The binder, a 68-residue minibinder, covered a surface formed by the target's N-terminal segment, neighbouring strands and loops, and a largely hydrophobic helical face. The target was a methylated-DNA-[protein]-cysteine S-methyltransferase DNA binding domain-containing protein. Binding was never measured; all structures and outcomes were computed predictions.

Target sequence: MSYKKKSWQEKLQDKGNFPKVLNLEKRFPCYNAVHKMGAEEGDPIVLVNAGEIIEIMKRIPEGRLITIVEICKEIARKHHVKGCCSLTTGIFIMTAANAVKEAAAEGKILGIPYWRTLKADGYLNEKYPGGIEAQQRLLEKEGFKIIRKGKKSFVENYQNYLAFNADND

Starting binder sequence: DAEEMAEELFEATEGKDSEDAFFLPLWWAYMFFNDDDDDDDDDEESEEEARALASAVADLMLNVNPQQ

Computed backbone of the complex, before any changes:
Amino acid sequence: MSYKKKSWQEKLQDKGNFPKVLNLEKRFPCYNAVHKMGAEEGDPIVLVNAGEIIEIMKRIPEGRLITIVEICKEIARKHHVKGCCSLTTGIFIMTAANAVKEAAAEGKILGIPYWRTLKADGYLNEKYPGGIEAQQRLLEKEGFKIIRKGKKSFVENYQNYLAFNADND
Amino acid sequence: DAEEMAEELFEATEGKDSEDAFFLPLWWAYMFFNDDDDDDDDDEESEEEARALASAVADLMLNVNPQQ
Repeated sequence: MSYKKKSWQEKLQDKGNFPKVLNLEKRFPCYNAVHKMGAEEGDPIVLVNAGEIIEIMKRIPEGRLITIVEICKEIARKHHVKGCCSLTTGIFIMTAANAVKEAAAEGKILGIPYWRTLKADGYLNEKYPGGIEAQQRLLEKEGFKIIRKGKKSFVENYQNYLAFNADND
Repeated sequence: DAEEMAEELFEATEGKDSEDAFFLPLWWAYMFFNDDDDDDDDDEESEEEARALASAVADLMLNVNPQQ
């Protein structure tokens, strides 16, 4: 059997066959998300592993935020392509969050502030360790106000806290 | 069972070219993240299963052989 289960921390270090550049097709599961970011059919887009993503996440200081959209845009800019696959990026964001939890159980500190990474439009990520409640507690300790809207929660005025801000050189 | 699902996903991608091998885990990632309808389940058993699926999808993405 060629499948080998890896720990979260092992996945975090595994480069696999990334980065991978593809020409965008409408059949790609990530098409709609990448198209909303400005890529058109036929444009180059990139898929990346966790290494590039955690490098961005580590740079988000207390009191600042980022969303998966800004992460994808920064990666696309770095690779000189029109988009970055948000599905792959999302999987490796989850990998980073779970690797932090795994390392903490072993008494290690990875220094990856994953809770500062939000879903599109500033929504909290229910799939992070401990769910929305755990992420909300972490964010509230840093001074953010969390608004509940049905089963979802988001950071009030999240755009004011985005670390990636071209206007604020 | 998360391990059985991972083995089934891995076998489903085995022997395909690199582009086709990527689409299966990408579709699983799509379904994993696009349950934004108000019918998602928040219990702890559901969280554990979702984590196991995310783990399996990540492993498959990392193990896809390029140019094959």

Each design added mutations to the current lead, initially the starting binder. Mutated residues always belong to the binder, and the residues they touch to the target.

The first design combined Glu14 to Lys, Phe23 to Tyr, Val57 to Leu and Leu62 to Val. Glu14 had no stable partner, Phe23 touched target Arg27 and Phe28, Val57 touched Ile91, and Leu62 lay against Lys11, Asp14, Phe18 and Phe92. The changes probably left the binder binding far less tightly. No reliable complex emerged; resizing several packed side chains may have spoiled the fit.

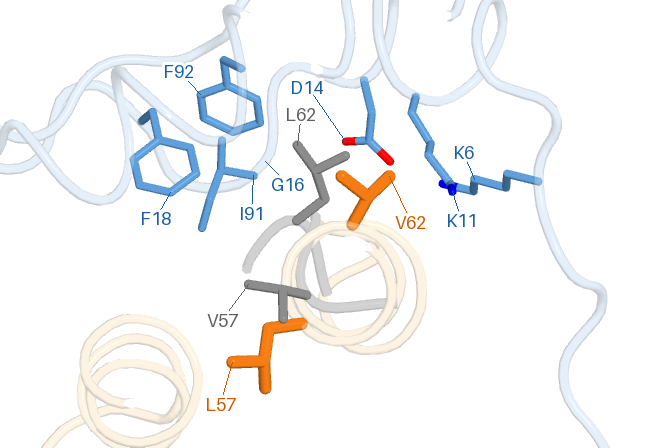
Leu62 to Val and Val57 to Leu near target Phe18, Ile91 and Phe92, with old side chains gray, new ones orange and target residues blue. Each close-up shows one of several predicted models, with close polar atoms joined by dashes; a bond that most other predictions lack is treated as absent in the text.

Leu26 to Asn and Asp35 to Asn replaced a contact with target Pro29 and a salt bridge to Lys127. Judged against the current lead, they conferred greatly diminished predicted binding. The binder's placement became uncertain, perhaps because amides supplied neither nonpolar packing nor charge.

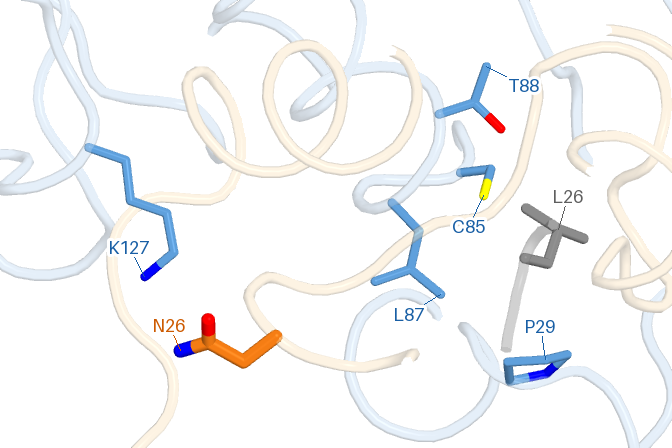
Leu26 to Asn, overlaid on the earlier pose, near target Pro29 and Leu87.

Ala6 to Trp, Tyr30 to Val, Phe32 to Trp and Ser55 to Thr altered residues touching, respectively, target Tyr3, Leu87, Lys127, and both Trp8 and Lys11. The model suggested far lower affinity. It found no dependable pose; the tryptophans may have crowded the interface while valine underfilled it.

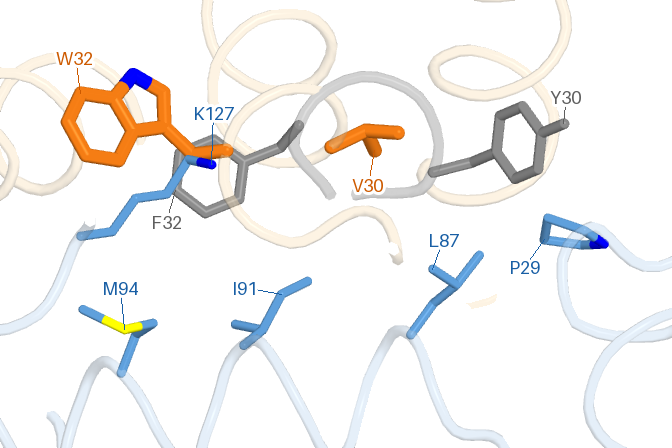
Phe32 to Trp and Tyr30 to Val near target Leu87 and Lys127.

Phe22 to Met, Tyr30 to Glu and Phe33 to Tyr came next. Phe22 rested on target Phe18, Lys20 and Leu47, Tyr30 on Leu87, and Phe33 on Gly90, Ile91, Met94 and Lys127. When assessed computationally, the binder badly underperformed the current lead. Docking was unresolved, plausibly because a carboxylate and a hydroxyl suited this hydrophobic face poorly.

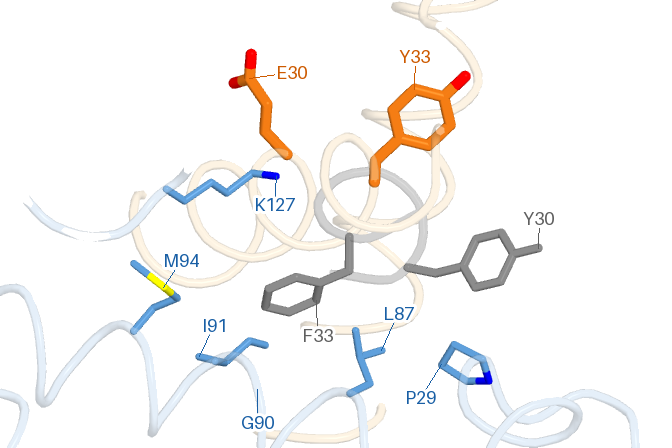
Phe33 to Tyr and Tyr30 to Glu near target Leu87, Ile91 and Met94.

Another design carried Ala6 to Tyr, Glu19 to Arg, Asp40 to Glu and Asp59 to Leu. Ala6 and Asp59 touched target Tyr3, Glu19 and Asp59 formed salt bridges with Arg27 and Lys11 respectively, and Asp40 grazed Lys151. The mutations made predicted binding much weaker. No credible complex formed, possibly reflecting the lost charge pairs.

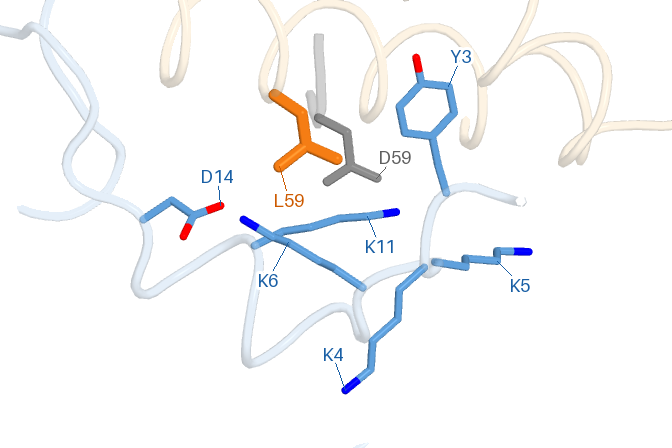
Asp59 to Leu near target Tyr3 and Lys11.

Arg51 to Ala was paired with Leu60 to Ile. Arg51 lay against target Trp8 and Asn98, close to the like-charged Lys101, while Leu60 had no lasting contact. The pair probably left the binder binding more tightly, and this design became the current lead. Ala51 only brushed Trp8 and Asn98, Ile60 reached Tyr3, and binder Glu47 gained packing against target Pro129. Relieved repulsion, new packing or both could explain the gain.

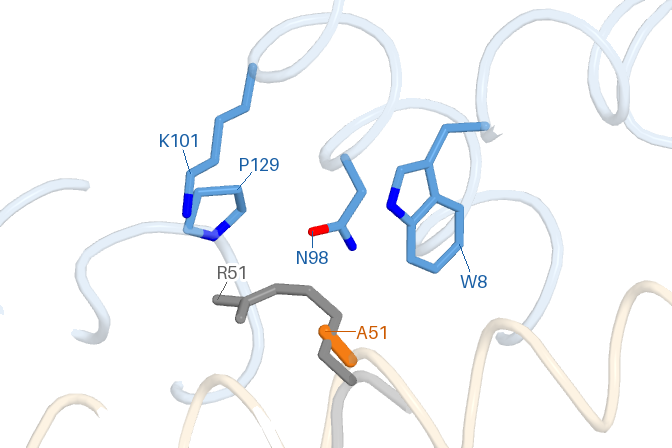
Arg51 to Ala near target Trp8, Asn98 and Lys101.

Glu19 to Trp, Tyr30 to Ile, Asp35 to Glu and Ala54 to Pro followed. Glu19 paired with target Arg27 but sat near Glu25, and Tyr30 touched Leu87. Asp35 now only skimmed Lys127, as Ala54 did Trp8, Ile91 and Met94. Relative to the current lead, predicted binding fell sharply. The pose was indeterminate, and proline may have disrupted the third helix.

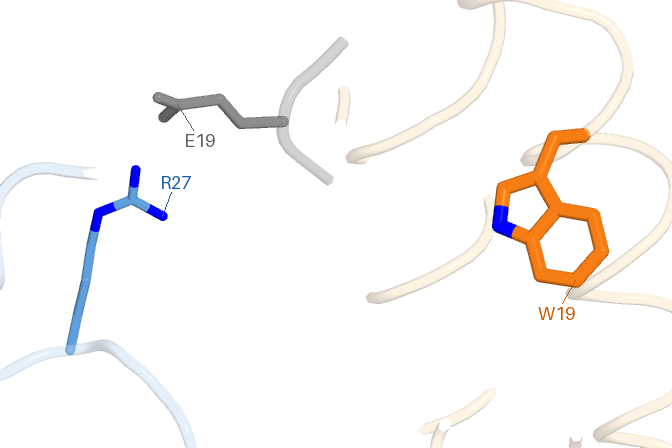
Glu19 to Trp, overlaid on the earlier pose, near target Arg27.

Asp36 to Ala and Asp59 to Ser removed two carboxylates. Asp36 grazed target Lys152, whereas Asp59 hydrogen-bonded to Tyr3 and the Lys6 backbone and paired with Lys11. The model suggested that affinity ended far lower. No convincing arrangement remained, and serine, short and neutral, probably could not sustain that network.

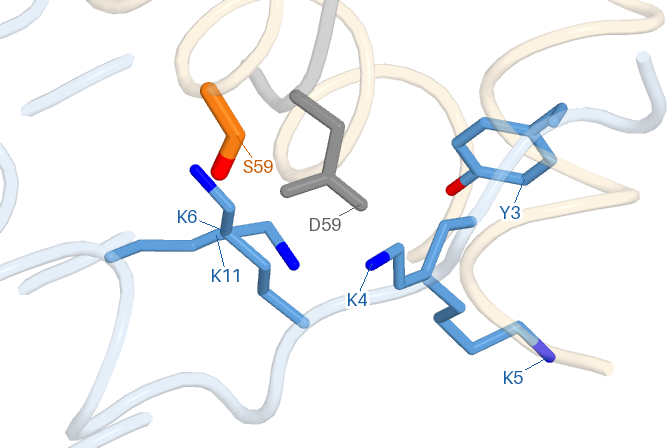
Asp59 to Ser, overlaid on the earlier pose, near target Tyr3, Lys6 and Lys11.

Asp39 to Asn, at a residue glancing off target Lys151, accompanied Asp59 to Pro, within the same network. On computational assessment, the binder fell far short of the current lead. It could not be placed reliably; proline removed the charge and may also have distorted the helix.

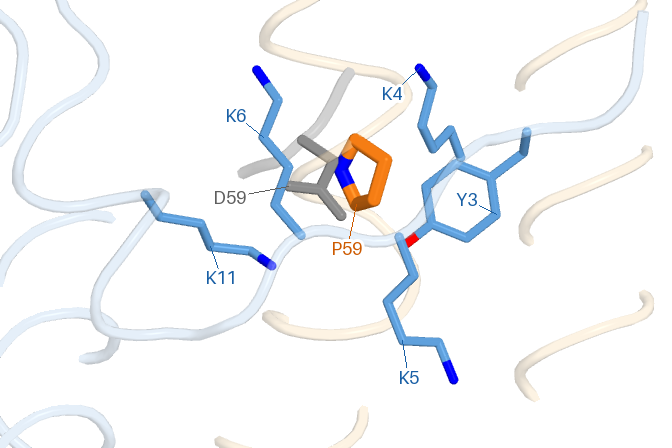
Asp59 to Pro, overlaid on the earlier pose, near target Tyr3, Lys6 and Lys11.

Phe10 to Tyr, Glu11 to Gln, Glu19 to Lys and Phe23 to Met were made together. Phe10 covered target Met1, Ser2 and Tyr3, Glu11 had no regular partner, Glu19 lay between Glu25 and Arg27, and Phe23 touched Arg27, Phe28 and Pro29. The set made predicted binding stronger and became the current lead. Tyr10 hydrogen-bonded to the Met1 and Ser2 backbone, Gln11 stayed free, and Met23 kept only Phe28. Lys19 touched Leu22 and Phe28 and paired with Glu25, though near the like-charged Arg27, which binder Asp20 now engaged. These new polar contacts may have contributed, but no mutation was isolated.

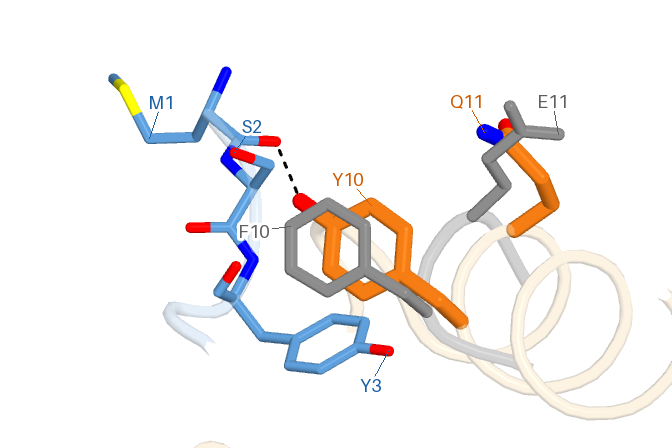
Phe10 to Tyr and Glu11 to Gln near target Met1, Ser2 and Tyr3.

Glu14 to Asp and Asn63 to Ser changed residues that only brushed target Met1 and Tyr3, respectively. They probably left the binder binding far less tightly. No trustworthy pose was found, which such marginal contacts did not explain.

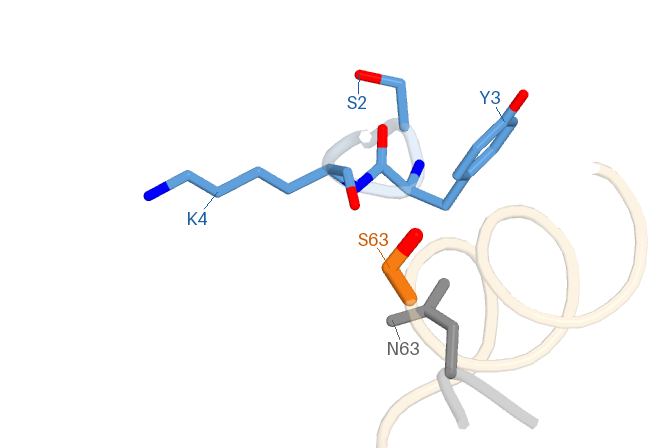
Asn63 to Ser, overlaid on the earlier pose, near target Tyr3.

The next design held Leu26 to His, Asp42 to Asn, Ala51 to Arg and Leu62 to Glu. Leu26 touched target Pro29, Asp42 nothing consistently, Ala51 grazed Trp8 and Asn98, and Leu62 lay against Lys11, Asp14, Phe18 and Phe92. Judged against the current lead, modelled binding was greatly diminished. The complex was poorly defined; glutamate beside Asp14 and the phenylalanines, or arginine restored near Lys101, could have been unfavorable.

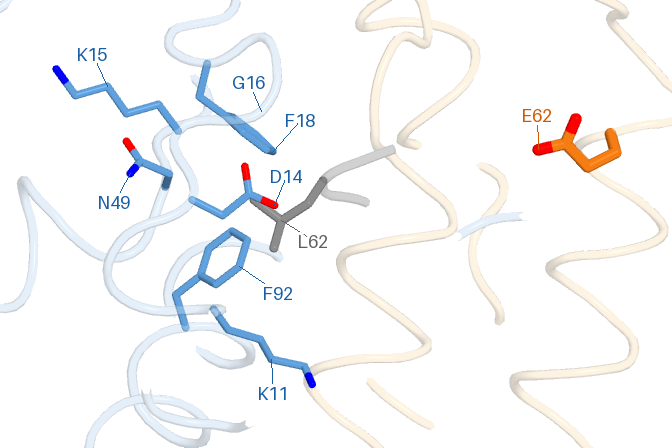
Leu62 to Glu, overlaid on the earlier pose, near target Asp14, Phe18 and Phe92.

Leu26 to Met, Phe33 to Met and Leu62 to Ile altered the residues on target Pro29, the Gly90 to Met94 face and the Phe18 and Phe92 patch, respectively. The model suggested lower affinity than before. Met26 added Cys85, but Met33 touched only Leu87 and Gly90, and Ile62 lost Phe18. Shape evidently mattered as well as hydrophobicity.

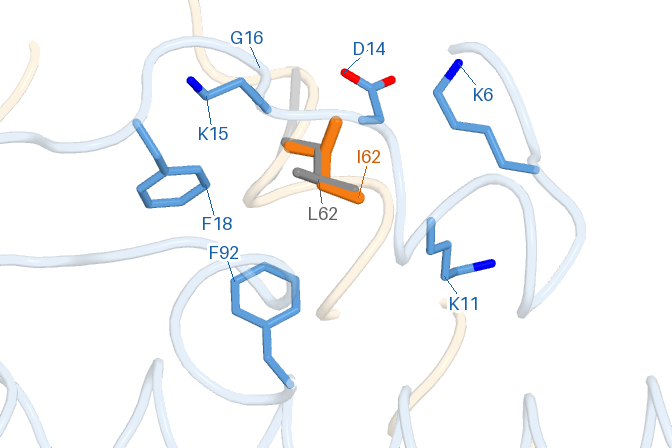
Leu62 to Ile near target Lys11, Asp14, Phe18 and Phe92.

Leu26 to Ile, Asp36 to His, Ala58 to Lys and Met61 to Val were then combined. Leu26 touched target Pro29, Asp36 sat near the like-charged Glu126, Ala58 touched Lys11, and Met61 lay on Thr88 and Ile91. When assessed, the binder was predicted to underperform the current lead by a wide margin. Its position was unresolved; Lys58 may have repelled Lys11, and valine may have been too short.

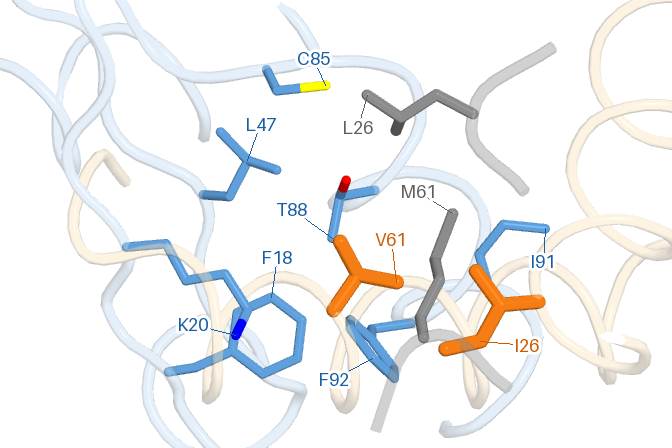
Met61 to Val and Leu26 to Ile, overlaid on the earlier pose, near target Thr88 and Ile91.

Glu14 to Asp returned alongside Lys19 to Val and Asp35 to Ser. Glu14 grazed target Met1, Lys19 touched Leu22 and Phe28 between Glu25 and Arg27, and Asp35 by now had no stable contact. The mutations made predicted binding much stronger, giving a new current lead. Val19 retained Leu22 and Phe28 without a charge beside Arg27, a plausible benefit despite the lost salt bridge. Asp14 was free, Ser35 skimmed Lys127, and binder Glu7, Gln11 and Asp59 gained hydrogen bonds to the target's N-terminal residues. Tolerance of Asp14 here pointed to Asn63 to Ser as the likelier cause of the earlier drop.

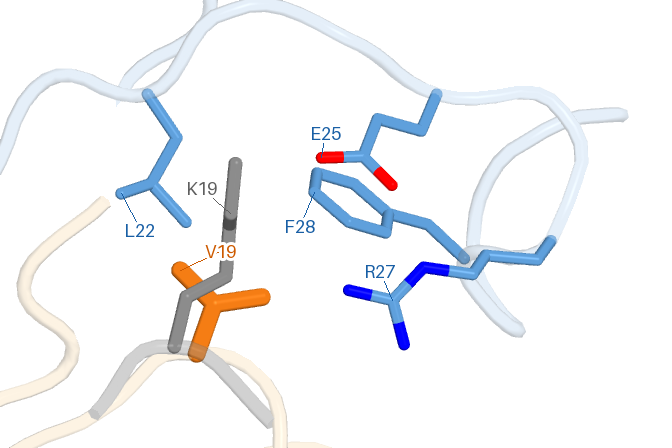
Lys19 to Val near target Leu22, Glu25, Arg27 and Phe28.

Tyr10 to Lys, Met61 to Leu, Pro66 to Ala and Gln67 to Asn followed. Tyr10 covered target Met1 to Tyr3, Met61 lay on Thr88 and Ile91, Pro66 touched Lys20, and Gln67 brushed it. The binder probably bound far less tightly. Leu61 added Phe18 and Phe92, but Lys10 and Asn67 held no partner, Ala66 only grazed Asn17, and binder Gln11 lost its hydrogen bond to Met1. Losses near both binder ends seemingly outweighed the added packing.

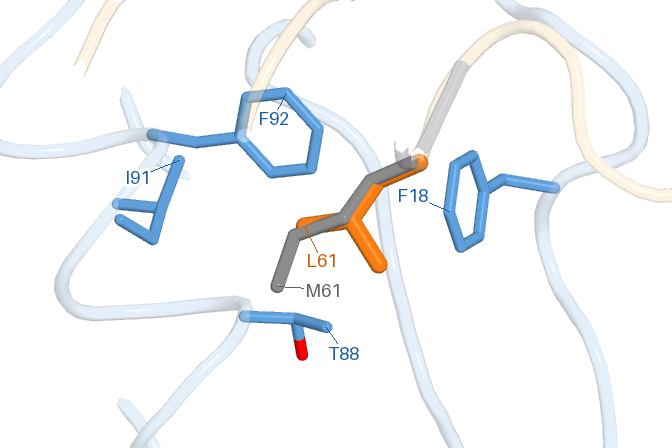
Met61 to Leu near target Phe18, Thr88, Ile91 and Phe92.

Leu26 to Tyr, Tyr30 to Lys, Phe32 to Val and Asp37 to Glu were applied together. Leu26 touched target Pro29 and Leu87, Tyr30 touched Leu87, Phe32 lay against Lys127 with a backbone hydrogen bond, and Asp37 grazed Lys151. Against the current lead, they conferred far poorer predicted binding. No reliable pose emerged, perhaps because hydrophobic packing along the second helix was disturbed.

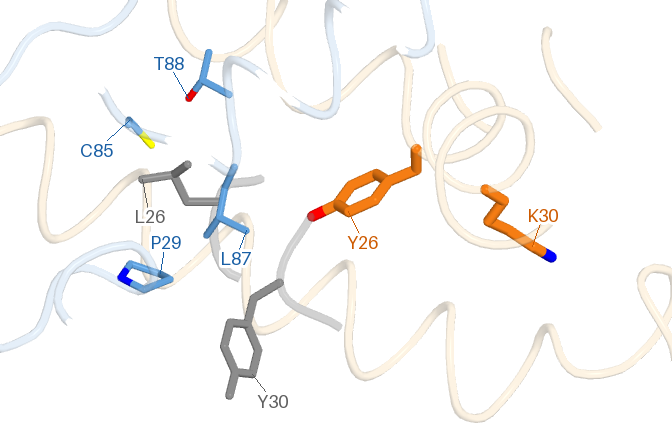
Leu26 to Tyr and Tyr30 to Lys, overlaid on the earlier pose, near target Pro29 and Leu87.

The best design carried Phe10 to Tyr, Glu11 to Gln, Glu14 to Asp, Glu19 to Val, Phe23 to Met, Asp35 to Ser, Arg51 to Ala and Leu60 to Ile. It was predicted to bind far better than the starting binder, through a confidently modelled interface.

Final binder sequence: DAEEMAEELYQATDGKDSVDAFMLPLWWAYMFFNSDDDDDDDDEESEEEAAALASAVADIMLNVNPQQ

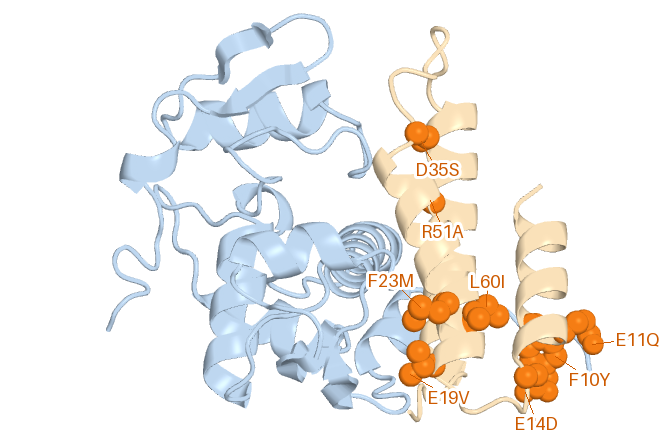
The final complex, with the target pale blue, the binder pale orange and side chains differing from the start as orange spheres.

Although mutations were never tested singly, the predictions favored a closely fitted hydrophobic centre: binder Leu26 and Tyr30 against target Pro29 and Leu87, Phe32 and Phe33 against Lys127 and the Ile91 face, and Leu62 against Phe18 and Phe92. Every design altering these positions fared worse, even with similar side chains. Binder Phe22 and Met61 extended this packing.

Around that centre, the predictions favored a carboxylate at binder position 59 for target Lys11, Tyr10 and Ile60 against the target's N-terminal segment, a compact nonpolar residue at 19 against Leu22 and Phe28, and a small neutral one at 51 near Lys101. They disfavored designs that placed charge on the hydrophobic face, positive residues beside target Lys11 or Lys101, bulky rings at binder position 6, or proline within the third helix.